# Mutating a helical minibinder against a metallo-beta-lactamase domain

The target is a metallo-beta-lactamase domain-containing protein, and the chain used here may be just one domain of it. The site is a patch of strands and loops whose largely nonpolar centre is ringed by aspartates.

Target sequence: MNLRIDHAVTEGTFTLDGETFDVANNVWVVGNDEDCVVIDAPHDIDIIEKLVGERTLLAILLTHAHDDHARFAPKLAERFDAPMLLHPGDKKLWALTHGDLEWDADLEDGDAFSIADHELNVIHTPGHSPGSVCYLLRSTTEGEPDQLFSGDTLFEGGPGATGRSYSDRGQIEDSIREKLFSLDDATIVHTGHGPDTTIGAERERAKGDWL

Starting minibinder, 67 residues: MEFKDRLRKEVDKILEEHKDDEEFQKILRKLGRLIQVMVLKQLGTEEEKDEIIENLKEMAEERKKKQ

In silico complex, binder last:
Amino acid sequence: MNLRIDHAVTEGTFTLDGETFDVANNVWVVGNDEDCVVIDAPHDIDIIEKLVGERTLLAILLTHAHDDHARFAPKLAERFDAPMLLHPGDKKLWALTHGDLEWDADLEDGDAFSIADHELNVIHTPGHSPGSVCYLLRSTTEGEPDQLFSGDTLFEGGPGATGRSYSDRGQIEDSIREKLFSLDDATIVHTGHGPDTTIGAERERAKGDWL
Amino acid sequence: MEFKDRLRKEVDKILEEHKDDEEFQKILRKLGRLIQVMVLKQLGTEEEKDEIIENLKEMAEERKKKQ
Repeated sequence: MNLRIDHAVTEGTFTLDGETFDVANNVWVVGNDEDCVVIDAPHDIDIIEKLVGERTLLAILLTHAHDDHARFAPKLAERFDAPMLLHPGDKKLWALTHGDLEWDADLEDGDAFSIADHELNVIHTPGHSPGSVCYLLRSTTEGEPDQLFSGDTLFEGGPGATGRSYSDRGQIEDSIREKLFSLDDATIVHTGHGPDTTIGAERERAKGDWL
Repeated sequence: MEFKDRLRKEVDKILEEHKDDEEFQKILRKLGRLIQVMVLKQLGTEEEKDEIIENLKEMAEERKKKQ
């Protein structure tokens, strides 16, 4: 078995603009039996540590800097001695949680990582936050779909929420329309919260609404 | 041996050899993280990778001389 994708749900809080909500987050660990990356650091470092197991954690890949996704990234990075990567468009959101603490390296649109002999591509999808990104895991097996880790940009049922500080509805819709809906219909979407979906299903849903 | 494995082994060796030098521990861990990002992005020629390993060794020796 070369590629494995491990998943857990963690629970905690999300705070922004003076409001706090109870939330559940998906956390994804992508790799093989030796090496992996984690996508987001939500709520519970002990659960994430068990998900990583004895593997080497090569990086902590953040989808965006809302506190429910990023609060435990520094502690996880210290535990595993792994770099934290974030798109710099979320610097202000990051600072609300972590102040002057720095992440380790900037993400850029079009970055490509190698993990488990698969390419993982970074797609900058601003709108839920200015620095929101998705990660696209490219399939190496004919007939198997690519897998998109969308964070809070695209959910089952449509775009992620906007209306809070540093968000923009028109921008998230443009990001999805221009960058995500160009992907193959069969692309599996692993979301920041809630169930999986597909690009094809969400494109079809959007045709009757905001597309 | 793949570069990522050579890097991990060299950094771990230097960290152990300088375990009482807390400031150097922080510098080396931060540098190791940046080099790991380079590896993840598939950057660097084989010559540049060899130079990185040698530079880590030289940096560790220079640090020891200042003790």

Every structure here is computed, and every outcome comes from a predicted score for the interface rather than from measurement.

In the starting model, the binder's second helix lays Gln36, Val37 and Leu40 across target Leu58, Pro83, Leu85 and Ala105. Binder Arg29, Arg33 and Lys41 reach the surrounding aspartates, as does Lys4 from the first helix. Each mutant is made from the incumbent, the best design so far, and compared with it.

## The second helix across the site

The first mutant changes binder Arg33 to Phe and Leu34 to Trp. The arginine forms salt bridges with target Asp81 and Asp104, hydrogen-bonds to the Ala77 backbone and lies against Ala82 and Pro83, while the leucine only grazes Asp104. By the score, the pair is far inferior. The binder adopts another pose, with Phe33 on target Val37, Leu58, Ala59 and Phe113, and Trp34 on target Pro83, Asp104 and Ala105. Lost charge pairing or added bulk could each be responsible.

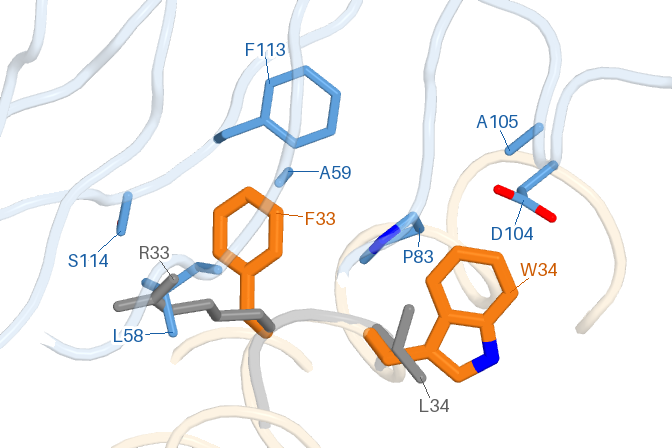
Arg33 to Phe and Leu34 to Trp near target Leu58, Pro83 and Phe113, with the old binder overlaid on the new pose, old side chains gray, new ones orange and target residues blue. Only one of the repeated predictions is pictured each time, with dashes for its possible hydrogen bonds; the discussion ignores those that don't recur across predictions.

Next come binder Gln36 to Met and Lys41 to Arg. The glutamine rests on target Pro83, and the lysine pairs with target Asp111 while leaning on Phe113. This mutant is superior by the score and becomes the incumbent. Met36 spans target Leu58 and Pro83, and Arg41 keeps the lysine's partners while adding a hydrogen bond to the target's Asp106 backbone. Both the wider nonpolar contact and the extra bond plausibly help, but their shares cannot be separated.

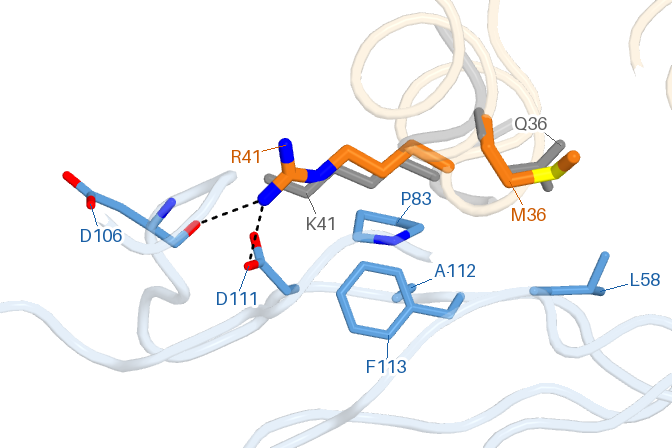
Gln36 to Met and Lys41 to Arg, with target Leu58, Pro83, Asp106, Asp111 and Phe113.

## Over the nonpolar centre

Binder Val37, seated on target Pro83 and Ala105, goes to Arg. The result is far inferior by the score. The binder can no longer be placed reliably, probably because a long, charged side chain fits poorly in a small nonpolar space.

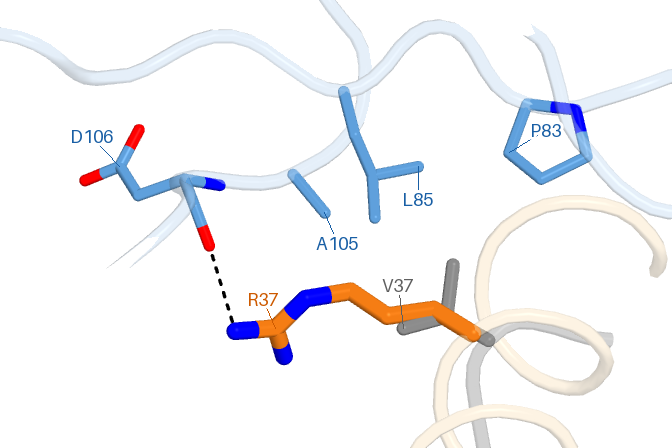
Val37 to Arg, with target Pro83, Leu85, Ala105 and Asp106.

Binder Leu40 to Arg replaces a residue that touches target Leu58 and Ala59 and shares a main-chain hydrogen bond with Ser114. The score marks it as inferior. The pose changes and Arg40 finds no consistent partner, suggesting that this surface needs a hydrocarbon side chain.

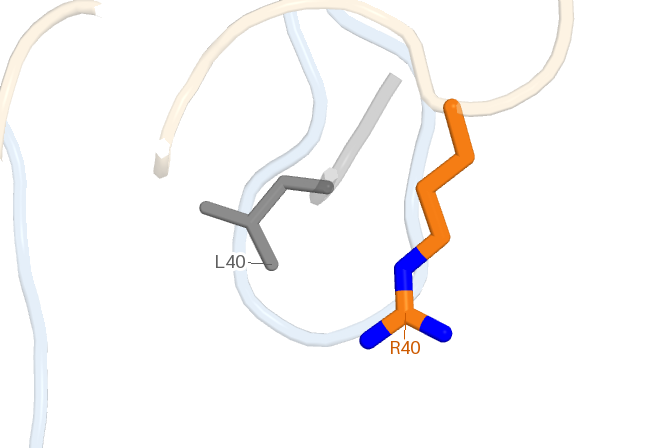
Leu40 to Arg, with the old binder overlaid on the new pose.

## The acidic rim and its neighbours

One mutant combines binder Arg8 to Glu with Arg33 to His. Arg8 only brushes target Thr56, whereas the incumbent's Arg33 pairs with target Asp104 and contacts Ala77, Ala82 and Pro83. The combination is inferior by the score. Glu8 remains marginal, and His33 hydrogen-bonds to target Asp81 but lacks the Asp104 salt bridge. That loss is a likely cause, although adding a carboxylate near an acidic site may also cost something.

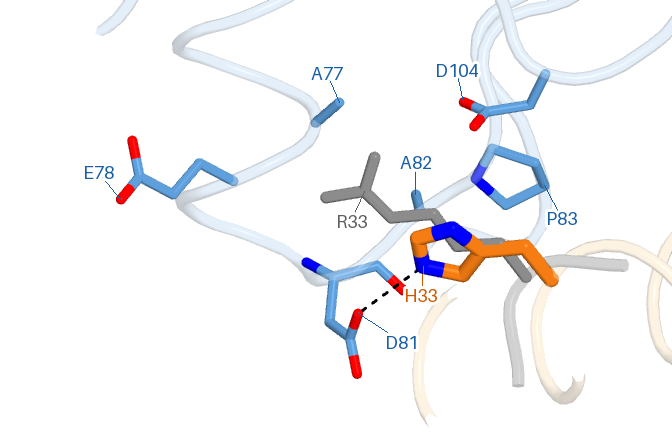
Arg33 to His, with target Ala77, Asp81, Pro83 and Asp104.

Binder Gly32 to Lys comes together with Val37 to Glu. The glycine has no regular partner, and the valine sits on target Pro83 and Ala105. By the score this mutant is inferior. Lys32 gains a salt bridge to target Asp81, but Glu37 retains only the Ala105 contact. The penalty for placing charge on the nonpolar centre may outweigh the new pairing.

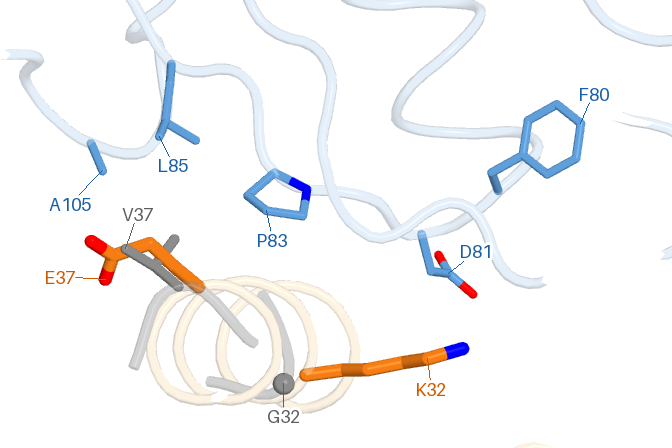
Gly32 to Lys and Val37 to Glu, with target Asp81, Pro83 and Ala105.

Binder Arg41, which engages target Asp111, Phe113 and the Asp106 backbone, is changed to Val. This proves inferior by the score. Valine keeps only Phe113, and further along the helix binder Arg33 lets go of target Ala77. Position 41 seems to need the reach and charge that allow its polar contacts.

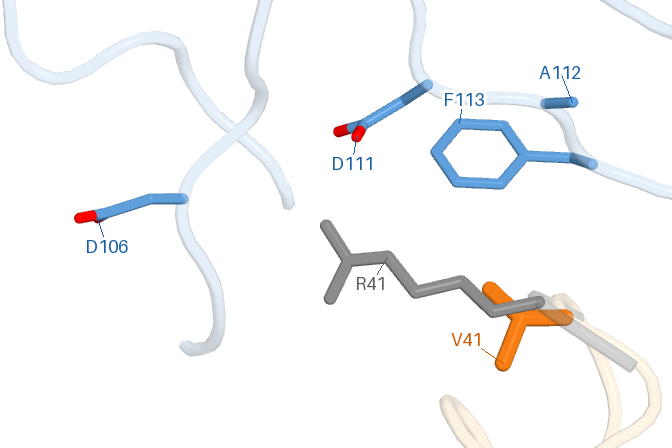
Arg41 to Val, with target Asp106, Asp111 and Phe113.

Binder Arg33 to Ile, made alone, replaces the side chain linking target Asp104 and the Ala77 backbone. The mutant is far inferior by the score. Isoleucine touches target Pro83 and Asp104 but can form neither polar bond, so simple packing is apparently no substitute for the guanidinium group.

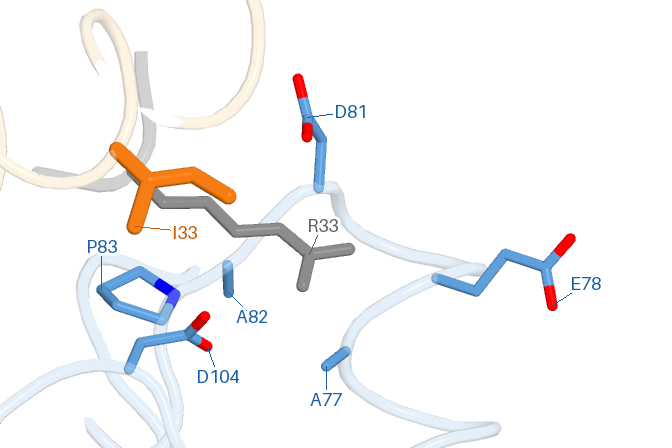
Arg33 to Ile, with target Ala77, Pro83 and Asp104.

On the first helix, binder Lys4 lies against target Asp35 in a salt bridge and is mutated to Arg. The score finds this inferior. Arg4 preserves the salt bridge and moves its packing to target Leu58, so the contacts offer no clear explanation.

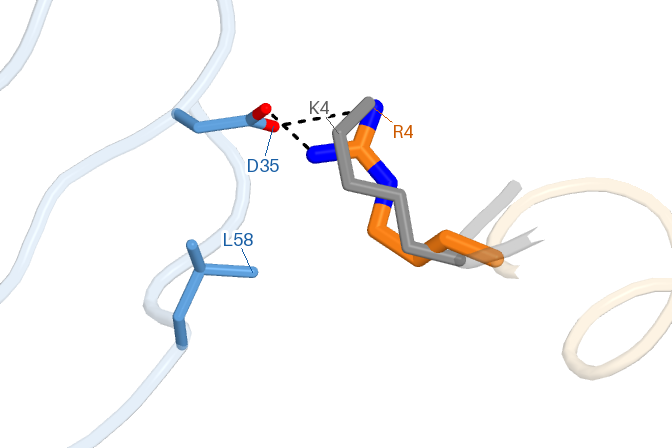
Lys4 to Arg, with target Asp35 and Leu58.

## From target Pro83 to the Phe113 strand

Binder Val37 to Phe puts a ring where valine meets target Pro83 and Ala105. It is far inferior by the score. The ring keeps both contacts and adds target Leu85, but binder Arg33 and Arg41 lose their hydrogen bonds to the target backbone. The extra bulk may disturb how the helix sits, consistent with every larger residue tried here faring poorly.

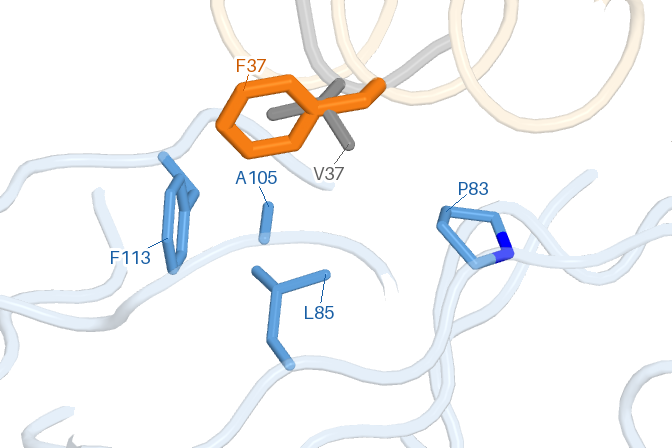
Val37 to Phe, with target Pro83, Leu85, Ala105 and Phe113.

Binder Leu40, the partner of target Leu58, Ala59 and Ser114, now goes to Ser. The outcome is inferior by the score. In an altered pose, Ser40 hydrogen-bonds to the target's Ala112 backbone. As with arginine, a polar residue here seems unable to hold the helix in register.

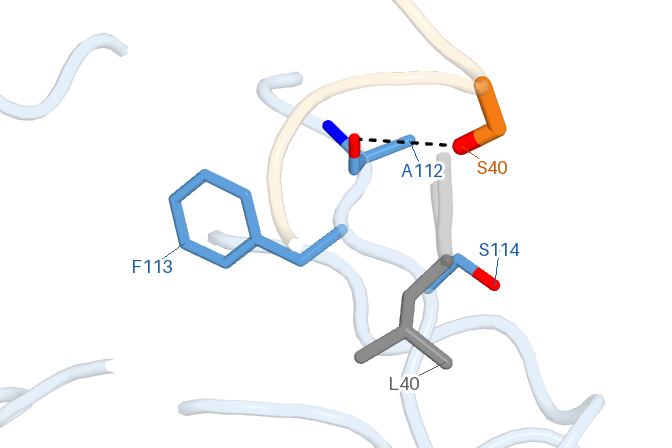
Leu40 to Ser near target Ala112, Phe113 and Ser114, with the old binder overlaid on the new pose.

Binder Arg29 to His and Arg33 to Val replace the salt-bridge partners of target Asp81 and Asp104, respectively. Together they are far inferior by the score. His29 hydrogen-bonds to Asp81 and Val33 touches target Pro83 and Asp104, but both charge pairs are gone. Given the isoleucine result, the mutation at 33 could be enough to explain this.

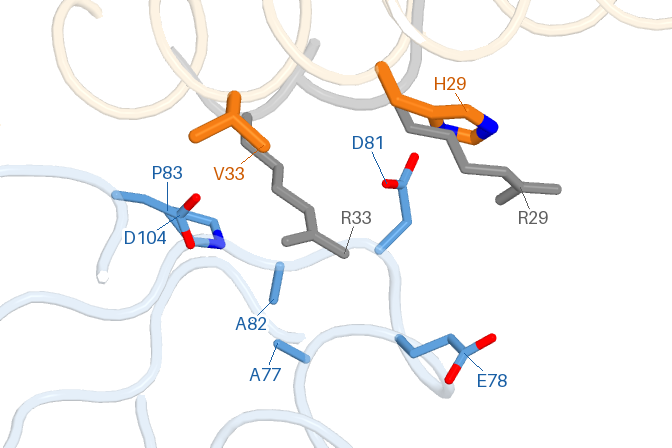
Arg29 to His and Arg33 to Val, with target Asp81, Pro83 and Asp104.

Binder Leu40 to Ile moves the branch point of the side chain resting on target Leu58 and Ala59. By the score the two designs are about level, and the incumbent stays. Ile40 contacts target Leu58 and Phe113 and keeps the main-chain bond to Ser114. Size and nonpolar character appear to matter more here than exact shape.

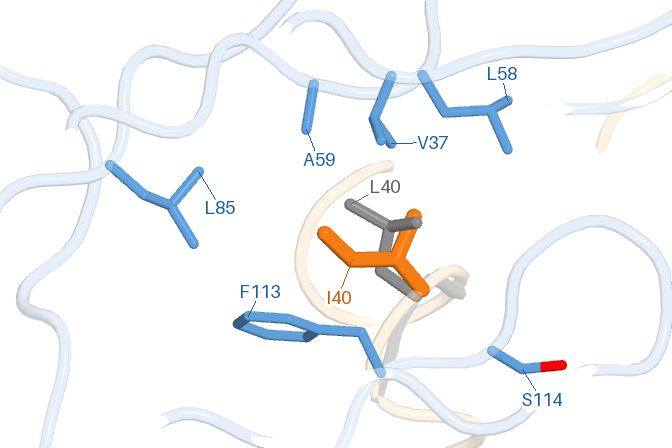
Leu40 to Ile, with target Leu58, Ala59, Phe113 and Ser114.

Another mutant joins binder Arg33 to Trp with Arg41 to Tyr. These arginines pair with target Asp104 and Asp111, and each also bonds to the target backbone. The score rates it far inferior. No dependable pose emerges, perhaps because two charged anchors are exchanged for bulky rings at once.

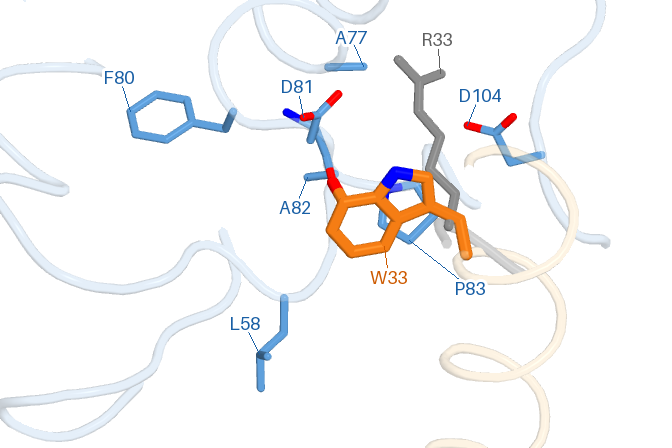
Arg33 to Trp, with target Ala77, Asp81, Pro83 and Asp104.

## Around target Asp81

Binder Gly32, which makes no lasting contact, goes to Tyr. This mutant is superior by the score and takes over as the incumbent. Tyr32 lies against target Asp81, which also gains a salt bridge from binder Arg8 and contact with binder Arg33. The ring probably fills space that glycine left empty. The gain comes even though Arg33 leaves target Ala77 and binder Glu2 approaches the like charge of target Asp35.

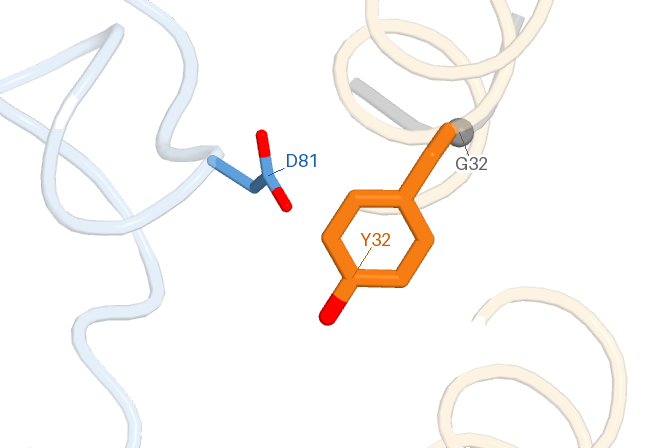
Gly32 to Tyr, with target Asp81.

On that background, binder His18 goes to Phe and Arg29 to Lys. The histidine has no settled contact, while the arginine rests on target Asp81 in a salt bridge. The score is essentially unchanged, so neither mutation is kept. Phe18 stays out of contact, and Lys29 still touches Asp81 while pairing with target Glu78. One acidic partner may simply stand in for the other.

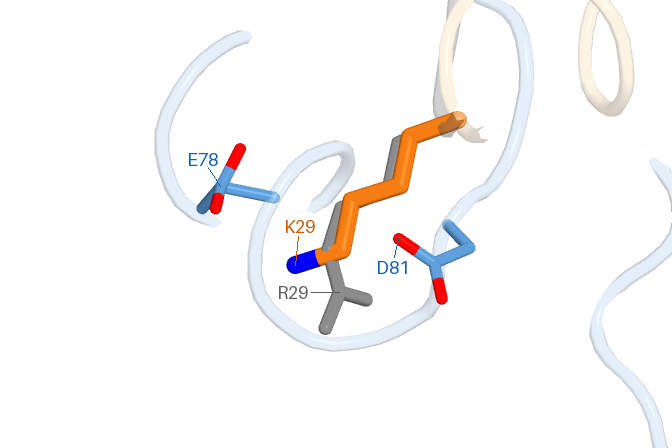
Arg29 to Lys, with target Glu78 and Asp81.

## The whole interface

The best design carries Gly32 to Tyr, Gln36 to Met and Lys41 to Arg. It is superior to the start by the score, and its interface is predicted with confidence.

Final sequence: MEFKDRLRKEVDKILEEHKDDEEFQKILRKLYRLIMVMVLRQLGTEEEKDEIIENLKEMAEERKKKQ

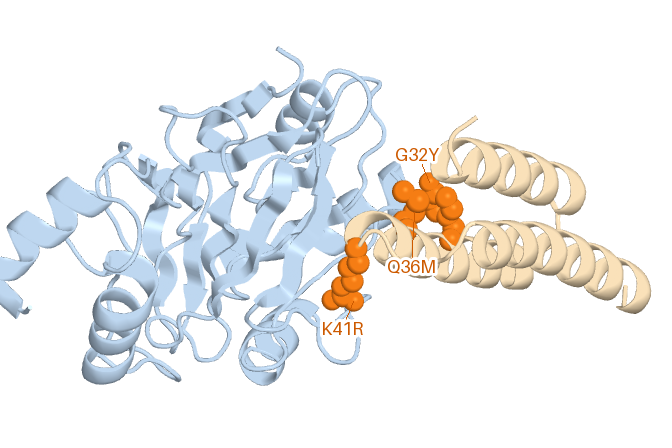
The final complex, with the target pale blue, the binder pale orange and the side chains that differ from the start as orange spheres.

For this target, the predictions favor a helix with closely fitted aliphatic residues over the nonpolar centre. Binder position 37 does best as a compact valine on target Pro83 and Ala105, and position 40 as leucine or isoleucine on target Leu58, with its backbone bonded to Ser114. Binder Met36 is favored in combination with Arg41, and tyrosine at 32 is preferred to glycine beside target Asp81.

At the rim, they favor long, positive binder side chains: Arg33 for target Asp104 above all, Arg41 for target Asp111, and lysine over arginine at position 4 for target Asp35. Position 29 appears to accept either. The changes to avoid are charge or bulk at 37, polar residues at 40, and trading the arginines at 33 and 41 for aliphatic or aromatic side chains.